# Side-chain replacements in a minibinder against a helix-turn-helix protein

The target was a DNA-binding helix-turn-helix protein from Actinomycetes.

Target sequence: MTLNREQALQAFAEPRRRVILELVAENELPAGQISSQFSDVSASAVSQHLRVLKDVGLLVERRDGARRLYRADTDALEELRSYLNDLWASSLKVAQSITEAEHRGDADEQREVG

Starting minibinder: SEEERERLFEYYLKLYKIMVKRKKFKSRAEAEVFALLIVEKLKEINPEKAEKLYDELLKIIEESQ

A model of the two together, with the target as the first chain:
């Protein structure tokens, strides 16, 4: 399934959700055990974070008898990482084009920002 | 070398400012997550300075109104 990149970026930008993804990067954990890792976040807030992460595709839920286990979706995280690395590569081209524009003097440069 | 590490920090900060001013990020979330990538790249070189870098990158986003 193709990740909705903007929703995934919004979910990943929140620091508590990043901690959750780290906790379950290589292990499956139930919600209670995930919640126990936070002293300043309520159990209901952790459950909401889990729901957001699952809905955007960064977290996988699996039923184990009467309980639910969570783990990070490695493929989805790799898609996000790959996108960011491509953006990094393109940023080097932005820096190069600015240097070339500065060498042209007052040519046909357009001012888009003040 | 330590001099090269200092230049790399300043280069990443300058690069981020340029990307924000040139509107290379499609959203605030993209800008924030990209800032995390920059910090990750510097953490292996200078973890203490990399921590300060993230705060500085976030300020750039807020000042670019």
């Amino acid at each position: 399934m193709t990740l909705n990149r903007e929703q995934a970026l919004q979910a990943f930008a929140e620091p508590r959700r990043r901690v959750i993804l780290e906790l379950v990067a290589e292990n499956e954990l139930p919600a209670g055990q995930i919640s126990s890792q936070f002293s300043d976040v309520s159990a209901s807030a952790v459950s909401q974070h889990l729901r957001v992460l699952k809905d955007v595709g960064l977290l996988v839920e699996r039923r184990d008898g009467a309980r639910r286990l969570y783990r990070a979706d490695t493929d989805a995280l790799e898609e996000l990482r790959s996108y960011l690395n491509d953006l990094w590569a393109s940023s080097l081209k932005v820096a190069q084009s600015i240097t070339e524009a500065e060498h042209r003097g007052d040519a046909d440069e357009q001012r888009e920002v003040g | 070398s330590e001099e090269e590490r200092e230049r790399l920090f300043e280069y990443y900060l300058k690069l981020y400012k340029i990307m924000v001013k040139r509107k290379k990020f499609k959203s605030r979330a993209e800008a924030e997550v990209f800032a995390l990538l920059i910090v990750e790249k510097l953490k292996e070189i200078n973890p203490e300075k990399a921590e300060k870098l993230y705060d500085e990158l976030l300020k750039i986003i807020e000042e670019s109104q």

All structures and changes in binding described here were computed, and none was measured.

## The binder's second helix

The first mutant, Leu36Met, came out far behind the starting design in the prediction. Leucine had rested against the target's Arg18, and the longer methionine reached target Phe12 as well. Meanwhile, the binder's first helix lost contacts with target Leu87, Trp88 and Leu92 and picked up Ala95. The cost may have lain in this wider rearrangement. The starting design remained the incumbent, the best design so far.

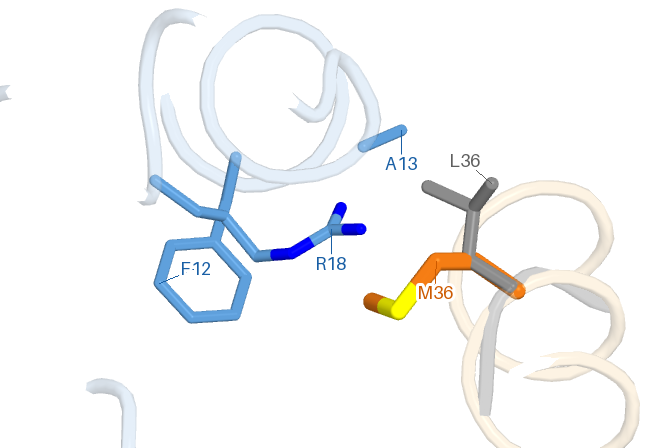
Leu36Met near target Phe12, Ala13 and Arg18, with the old binder laid onto the new pose, the old side chain gray, the new one orange and target residues blue. The close-ups each come from a single predicted structure, whose polar contacts are dashed; the text counts only contacts that most of the models share.

Lys41Arg was disfavored by the calculation. Both side chains lay against the target's Trp88, and both carry a positive charge. Some contacts changed elsewhere, but nothing at the replaced position explained the setback.

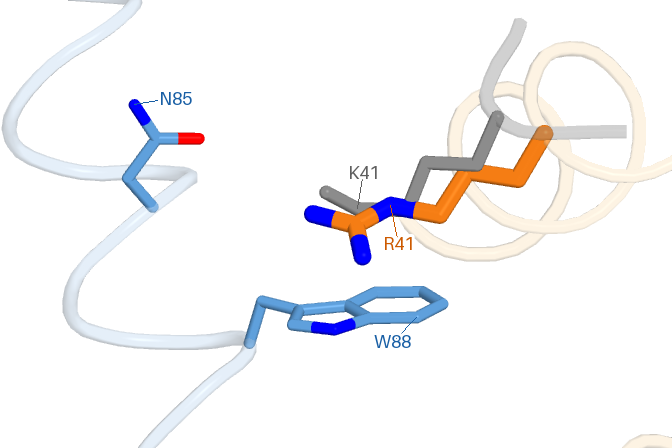
Lys41Arg beside target Asn85 and Trp88.

Ala29Leu was predicted to be very damaging. Alanine had sat against target Leu9 and Gln10; leucine touched Glu6 too, and the binder moved on the target. There was probably room for a methyl group here, but not for a bulky branched chain.

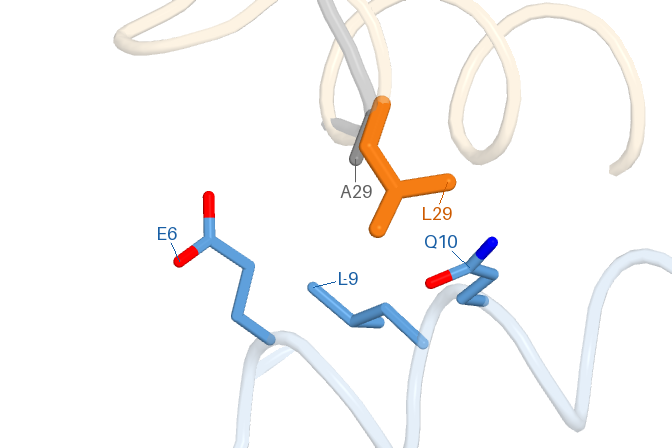
Ala29Leu with target Glu6, Leu9 and Gln10, the old binder superimposed on the new pose.

## The end of the first helix

Arg22His came out about level with the incumbent in the prediction and was not kept. Histidine leaned on target Ile98 as arginine had, suggesting that this contact needed some surface to pack against more than a positive charge.

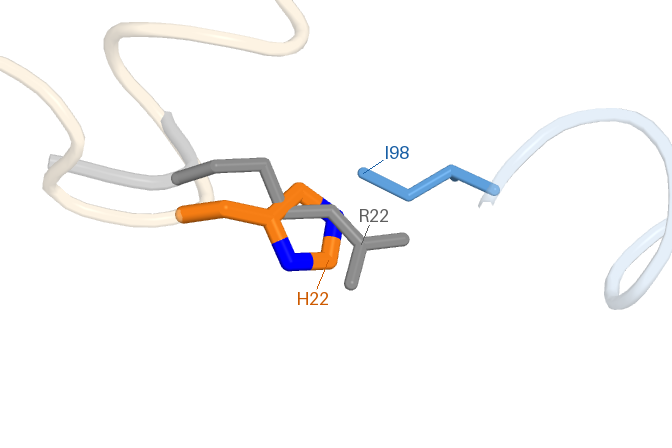
Arg22His next to target Ile98.

The calculation neither favored nor disfavored Lys21Ile, so the incumbent stayed. Neither residue made lasting contact with the target, which probably left the added hydrophobic surface with nothing to bury.

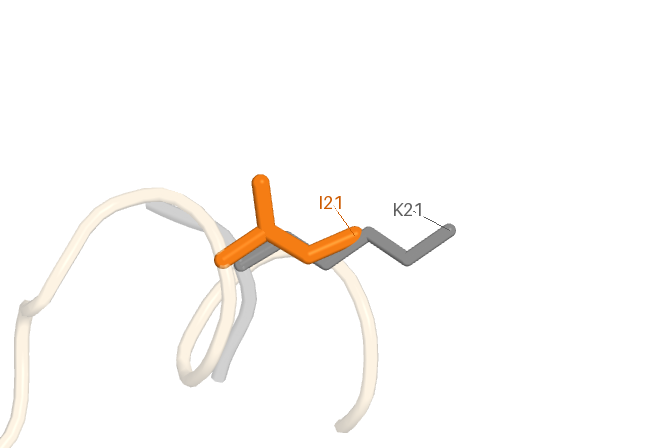
Lys21Ile, with no target residue near enough to be drawn.

## Facing the target's N-terminal region

Val33Met fell far behind in the prediction. Valine had nestled among target Leu9, Phe12, Ala13 and Leu84. The mutant could not be placed reliably on the target, so its contacts were unknown. One plausible reading is that this hydrophobic pocket fitted a compact side chain and could not house a longer one.

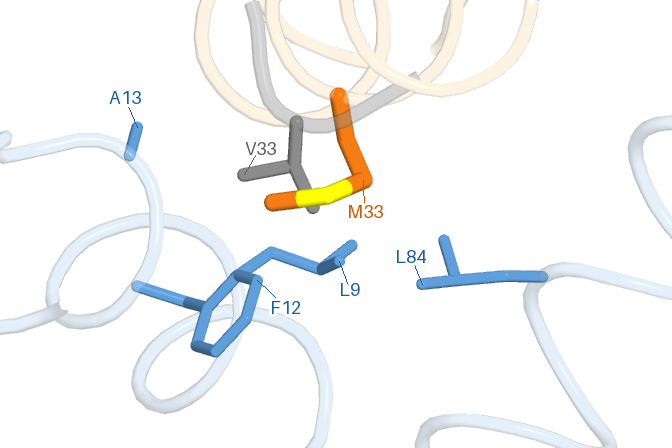
Val33Met with target Leu9, Phe12, Ala13 and Leu84.

Ser27Ala, in the loop between the binder's helices, was strongly disfavored by the calculation. Serine had formed a hydrogen bond to target Glu6, whereas alanine merely touched that residue. Removing the hydroxyl presumably deprived the carboxylate of a well-placed donor.

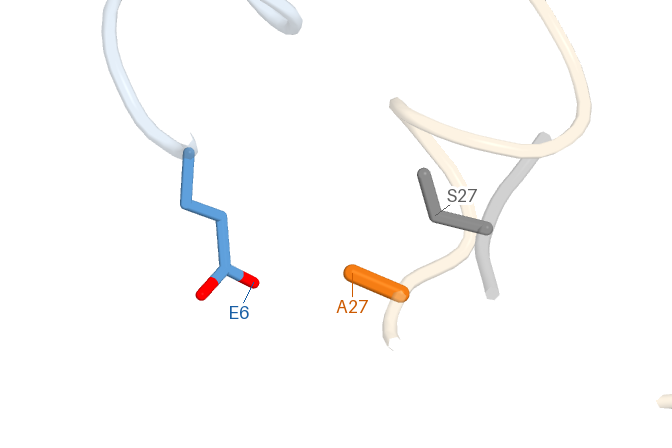
Ser27Ala beside target Glu6.

## The loop and the face of the first helix

The neighboring loop replacement, Lys26Gln, came out behind in the prediction. Lysine and glutamine each only grazed target Tyr83. The first helix traded contacts, with binder Tyr11 gaining hydrogen bonds to target Thr99 and the backbone of Ala95, but these changes offered no clear explanation.

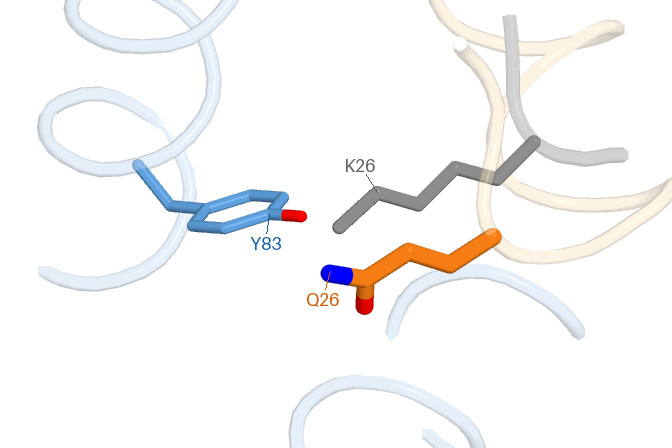
Lys26Gln near target Tyr83.

Met19Glu was predicted to be severely damaging. Methionine had covered target Leu87 and Ser91. Glutamate made a hydrogen bond to Ser91 but let go of Leu87, as did binder Phe25, and the binder changed position. The new bond probably could not repay the cost of bringing a charge onto a largely nonpolar surface.

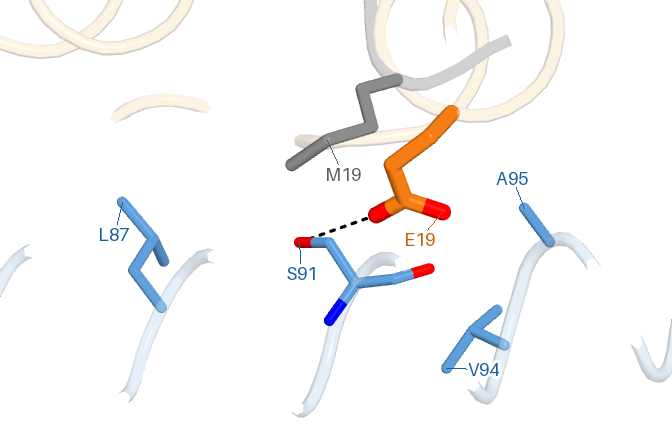
Met19Glu with target Leu87, Ser91, Val94 and Ala95.

Tyr12Arg came out ahead in the prediction and became the incumbent. Tyrosine had lain against target Trp88, while arginine had no persistent partner. The binder settled differently, its Leu15 leaving target Trp88 and Ser91 for Leu92, Ala95 and Gln96. Removing the aromatic ring may have freed the first helix to find a better seat, making the benefit an indirect one.

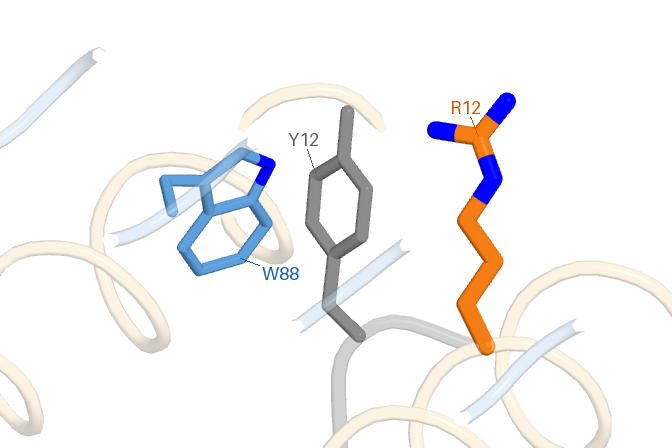
Tyr12Arg beside target Trp88.

Ser27Met, made on this new incumbent, was disfavored by the calculation. The hydrogen bond to target Glu6 gave way to simple packing, and the binder shifted, drawing its Ile18 and Met19 away from target Ala95. A small and a large nonpolar residue had now both lost ground here, pointing to the hydroxyl as the useful feature.

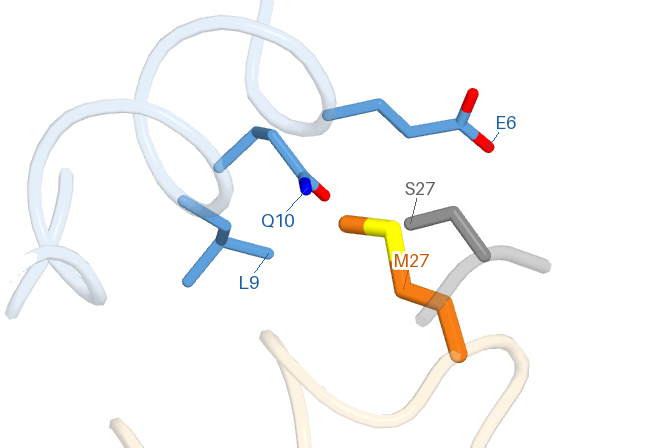
Ser27Met with target Glu6, Leu9 and Gln10.

The prediction put Met19Ala far behind. In the incumbent's pose, methionine spanned target Trp88, Ser91, Leu92 and Ala95, of which alanine reached only Ser91. Shortening the side chain likely left a hollow in the interface, and a new contact between binder Tyr16 and target Leu92 did not compensate.

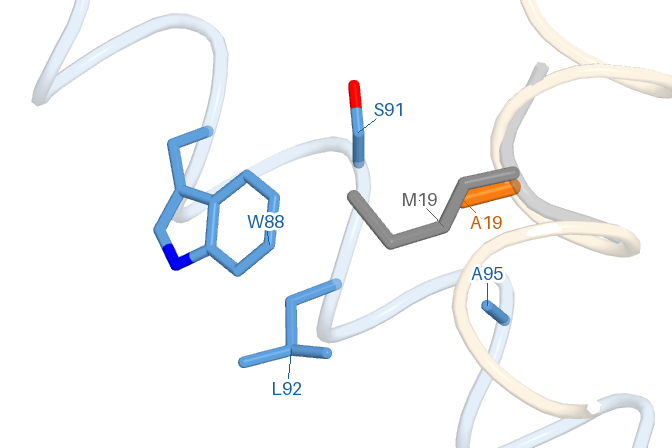
Met19Ala facing target Trp88, Ser91, Leu92 and Ala95.

Tyr11Lys was predicted to be advantageous and was carried forward with Tyr12Arg. Tyrosine had only brushed target Thr99, and lysine made no stable contact, so the contacts did not account for the gain. A charged, helix-friendly residue may simply have suited a position that was mostly outside the interface.

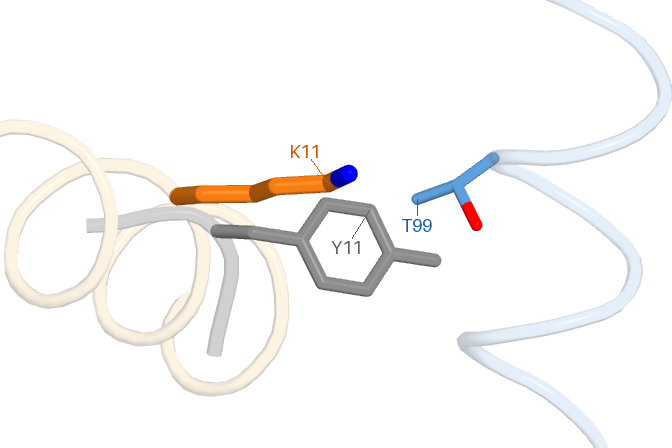
Tyr11Lys near target Thr99.

## Around target Arg18 and Ser91

Leu36Met, tried again with binder Lys11 and Arg12 in place, was predicted to be tolerated, with no real gain, and was not adopted. As before, methionine kept the contact with target Arg18 and added Phe12, but this time the other contacts held. The effect of this replacement apparently depended on the rest of the binder, and reaching Phe12 brought no net benefit in either setting.

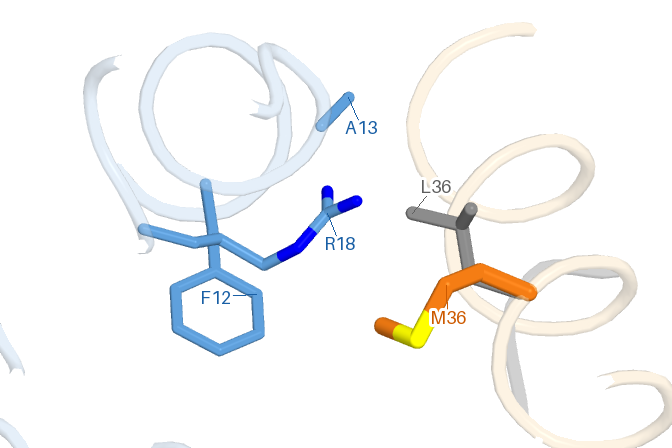
Leu36Met with target Phe12, Ala13 and Arg18.

The calculation favored the loop replacement Lys23Thr, which joined the incumbent. Lysine had rested on target Leu87, whereas threonine formed a hydrogen bond to target Ser91. A short, neutral hydroxyl side chain plausibly satisfied this polar spot without bringing a charge near its hydrophobic neighbors.

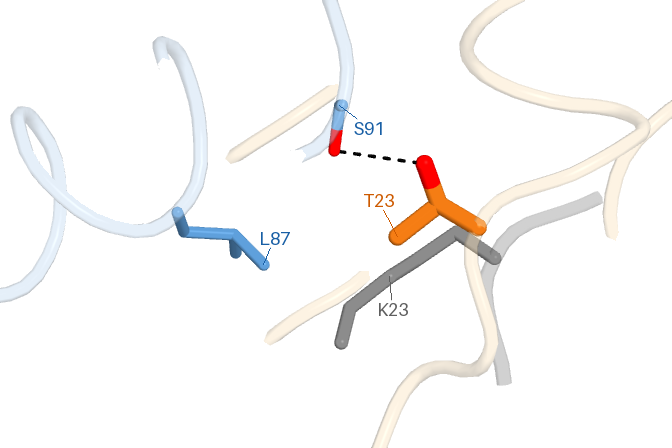
Lys23Thr beside target Leu87 and Ser91.

## Around target Trp88

Leu37Val finished roughly even with the incumbent in the prediction, and leucine was retained. Leucine touched target Leu84 and Trp88, while the shorter valine kept only Trp88. The reach to Leu84 therefore seemed dispensable at this position.

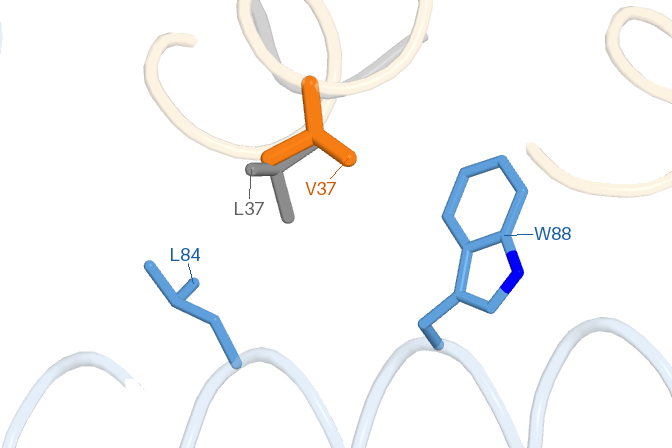
Leu37Val with target Leu84 and Trp88.

Met19His was heavily disfavored by the calculation. Histidine still met target Trp88, Ser91 and Leu92 and added hydrogen bonds to the backbone of Trp88 and Leu92. However, it no longer reached target Ala95, and binder Phe34 parted from target Ser91. Together with the glutamate and alanine mutants, this suggested a need for a long, flexible, nonpolar chain.

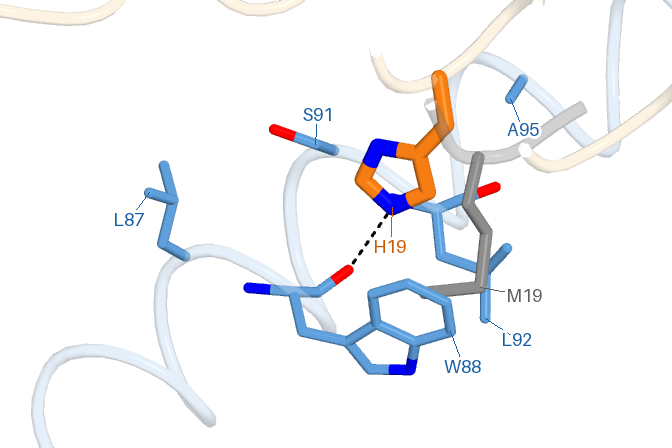
Met19His among target Leu87, Trp88, Ser91, Leu92 and Ala95.

Phe34Thr was predicted to be damaging. The phenyl ring had covered target Leu87, Trp88 and Ser91; threonine held only Trp88, though with a hydrogen bond. Contacts also changed along the first helix, where binder Lys14 gained a salt bridge to target Glu102. These polar gains apparently could not replace the ring's broad packing.

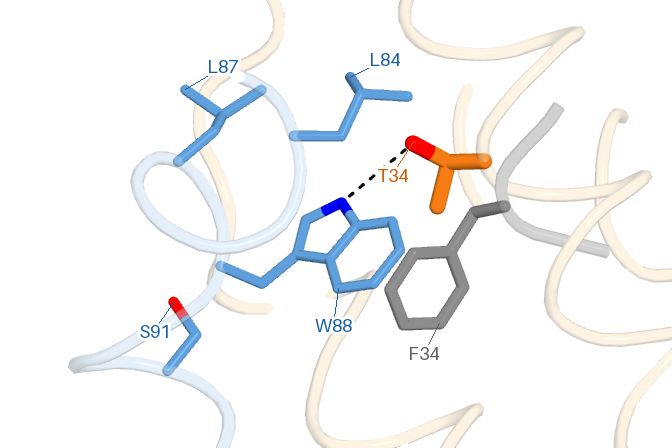
Phe34Thr with target Leu84, Leu87, Trp88 and Ser91.

## The flank of the first helix

Lys14Met made no appreciable difference in the prediction and was left out. Neither side chain engaged the target consistently, in keeping with a position at the margin of the interface.

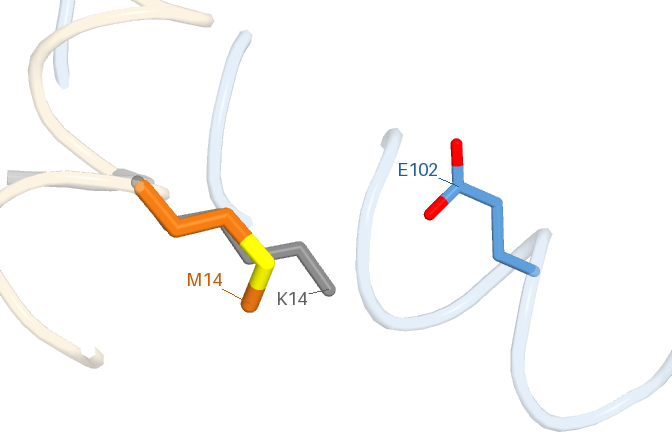
Lys14Met near target Glu102.

## The whole interface

The best design overall carried Tyr11Lys, Tyr12Arg and Lys23Thr. It came out far ahead of the starting design in the prediction, and its interface was modelled with confidence.

Final minibinder: SEEERERLFEKRLKLYKIMVKRTKFKSRAEAEVFALLIVEKLKEINPEKAEKLYDELLKIIEESQ

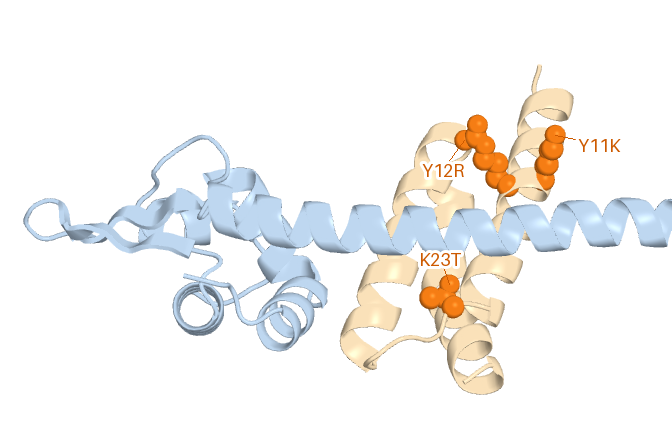
The final complex, with the target pale blue, the binder pale orange and the side chains that differ from the start as orange spheres.

The predictions favored a binder that covered the target's helical surface around Leu87, Trp88, Leu92 and Ala95 with nonpolar side chains. The clearest needs were a long, flexible methionine at binder position 19 and a broad ring at 34, with binder Leu15, Ile18 and Leu37 extending the contact. Against target Leu9 and its neighbors, they favored small residues, the binder's Ala29 and Val33. In the loop they favored short hydroxyl side chains, Ser27 for target Glu6 and Thr23 for target Ser91. At binder positions 11 and 12, basic residues without lasting contacts were preferred to tyrosines, and lysine did better than the one alternative tried at each of 26 and 41.

The changes to avoid, by these calculations, were enlarging binder residue 29 or 33, removing the hydroxyl at 27, and making 19 or 34 small or polar, even where that added a hydrogen bond.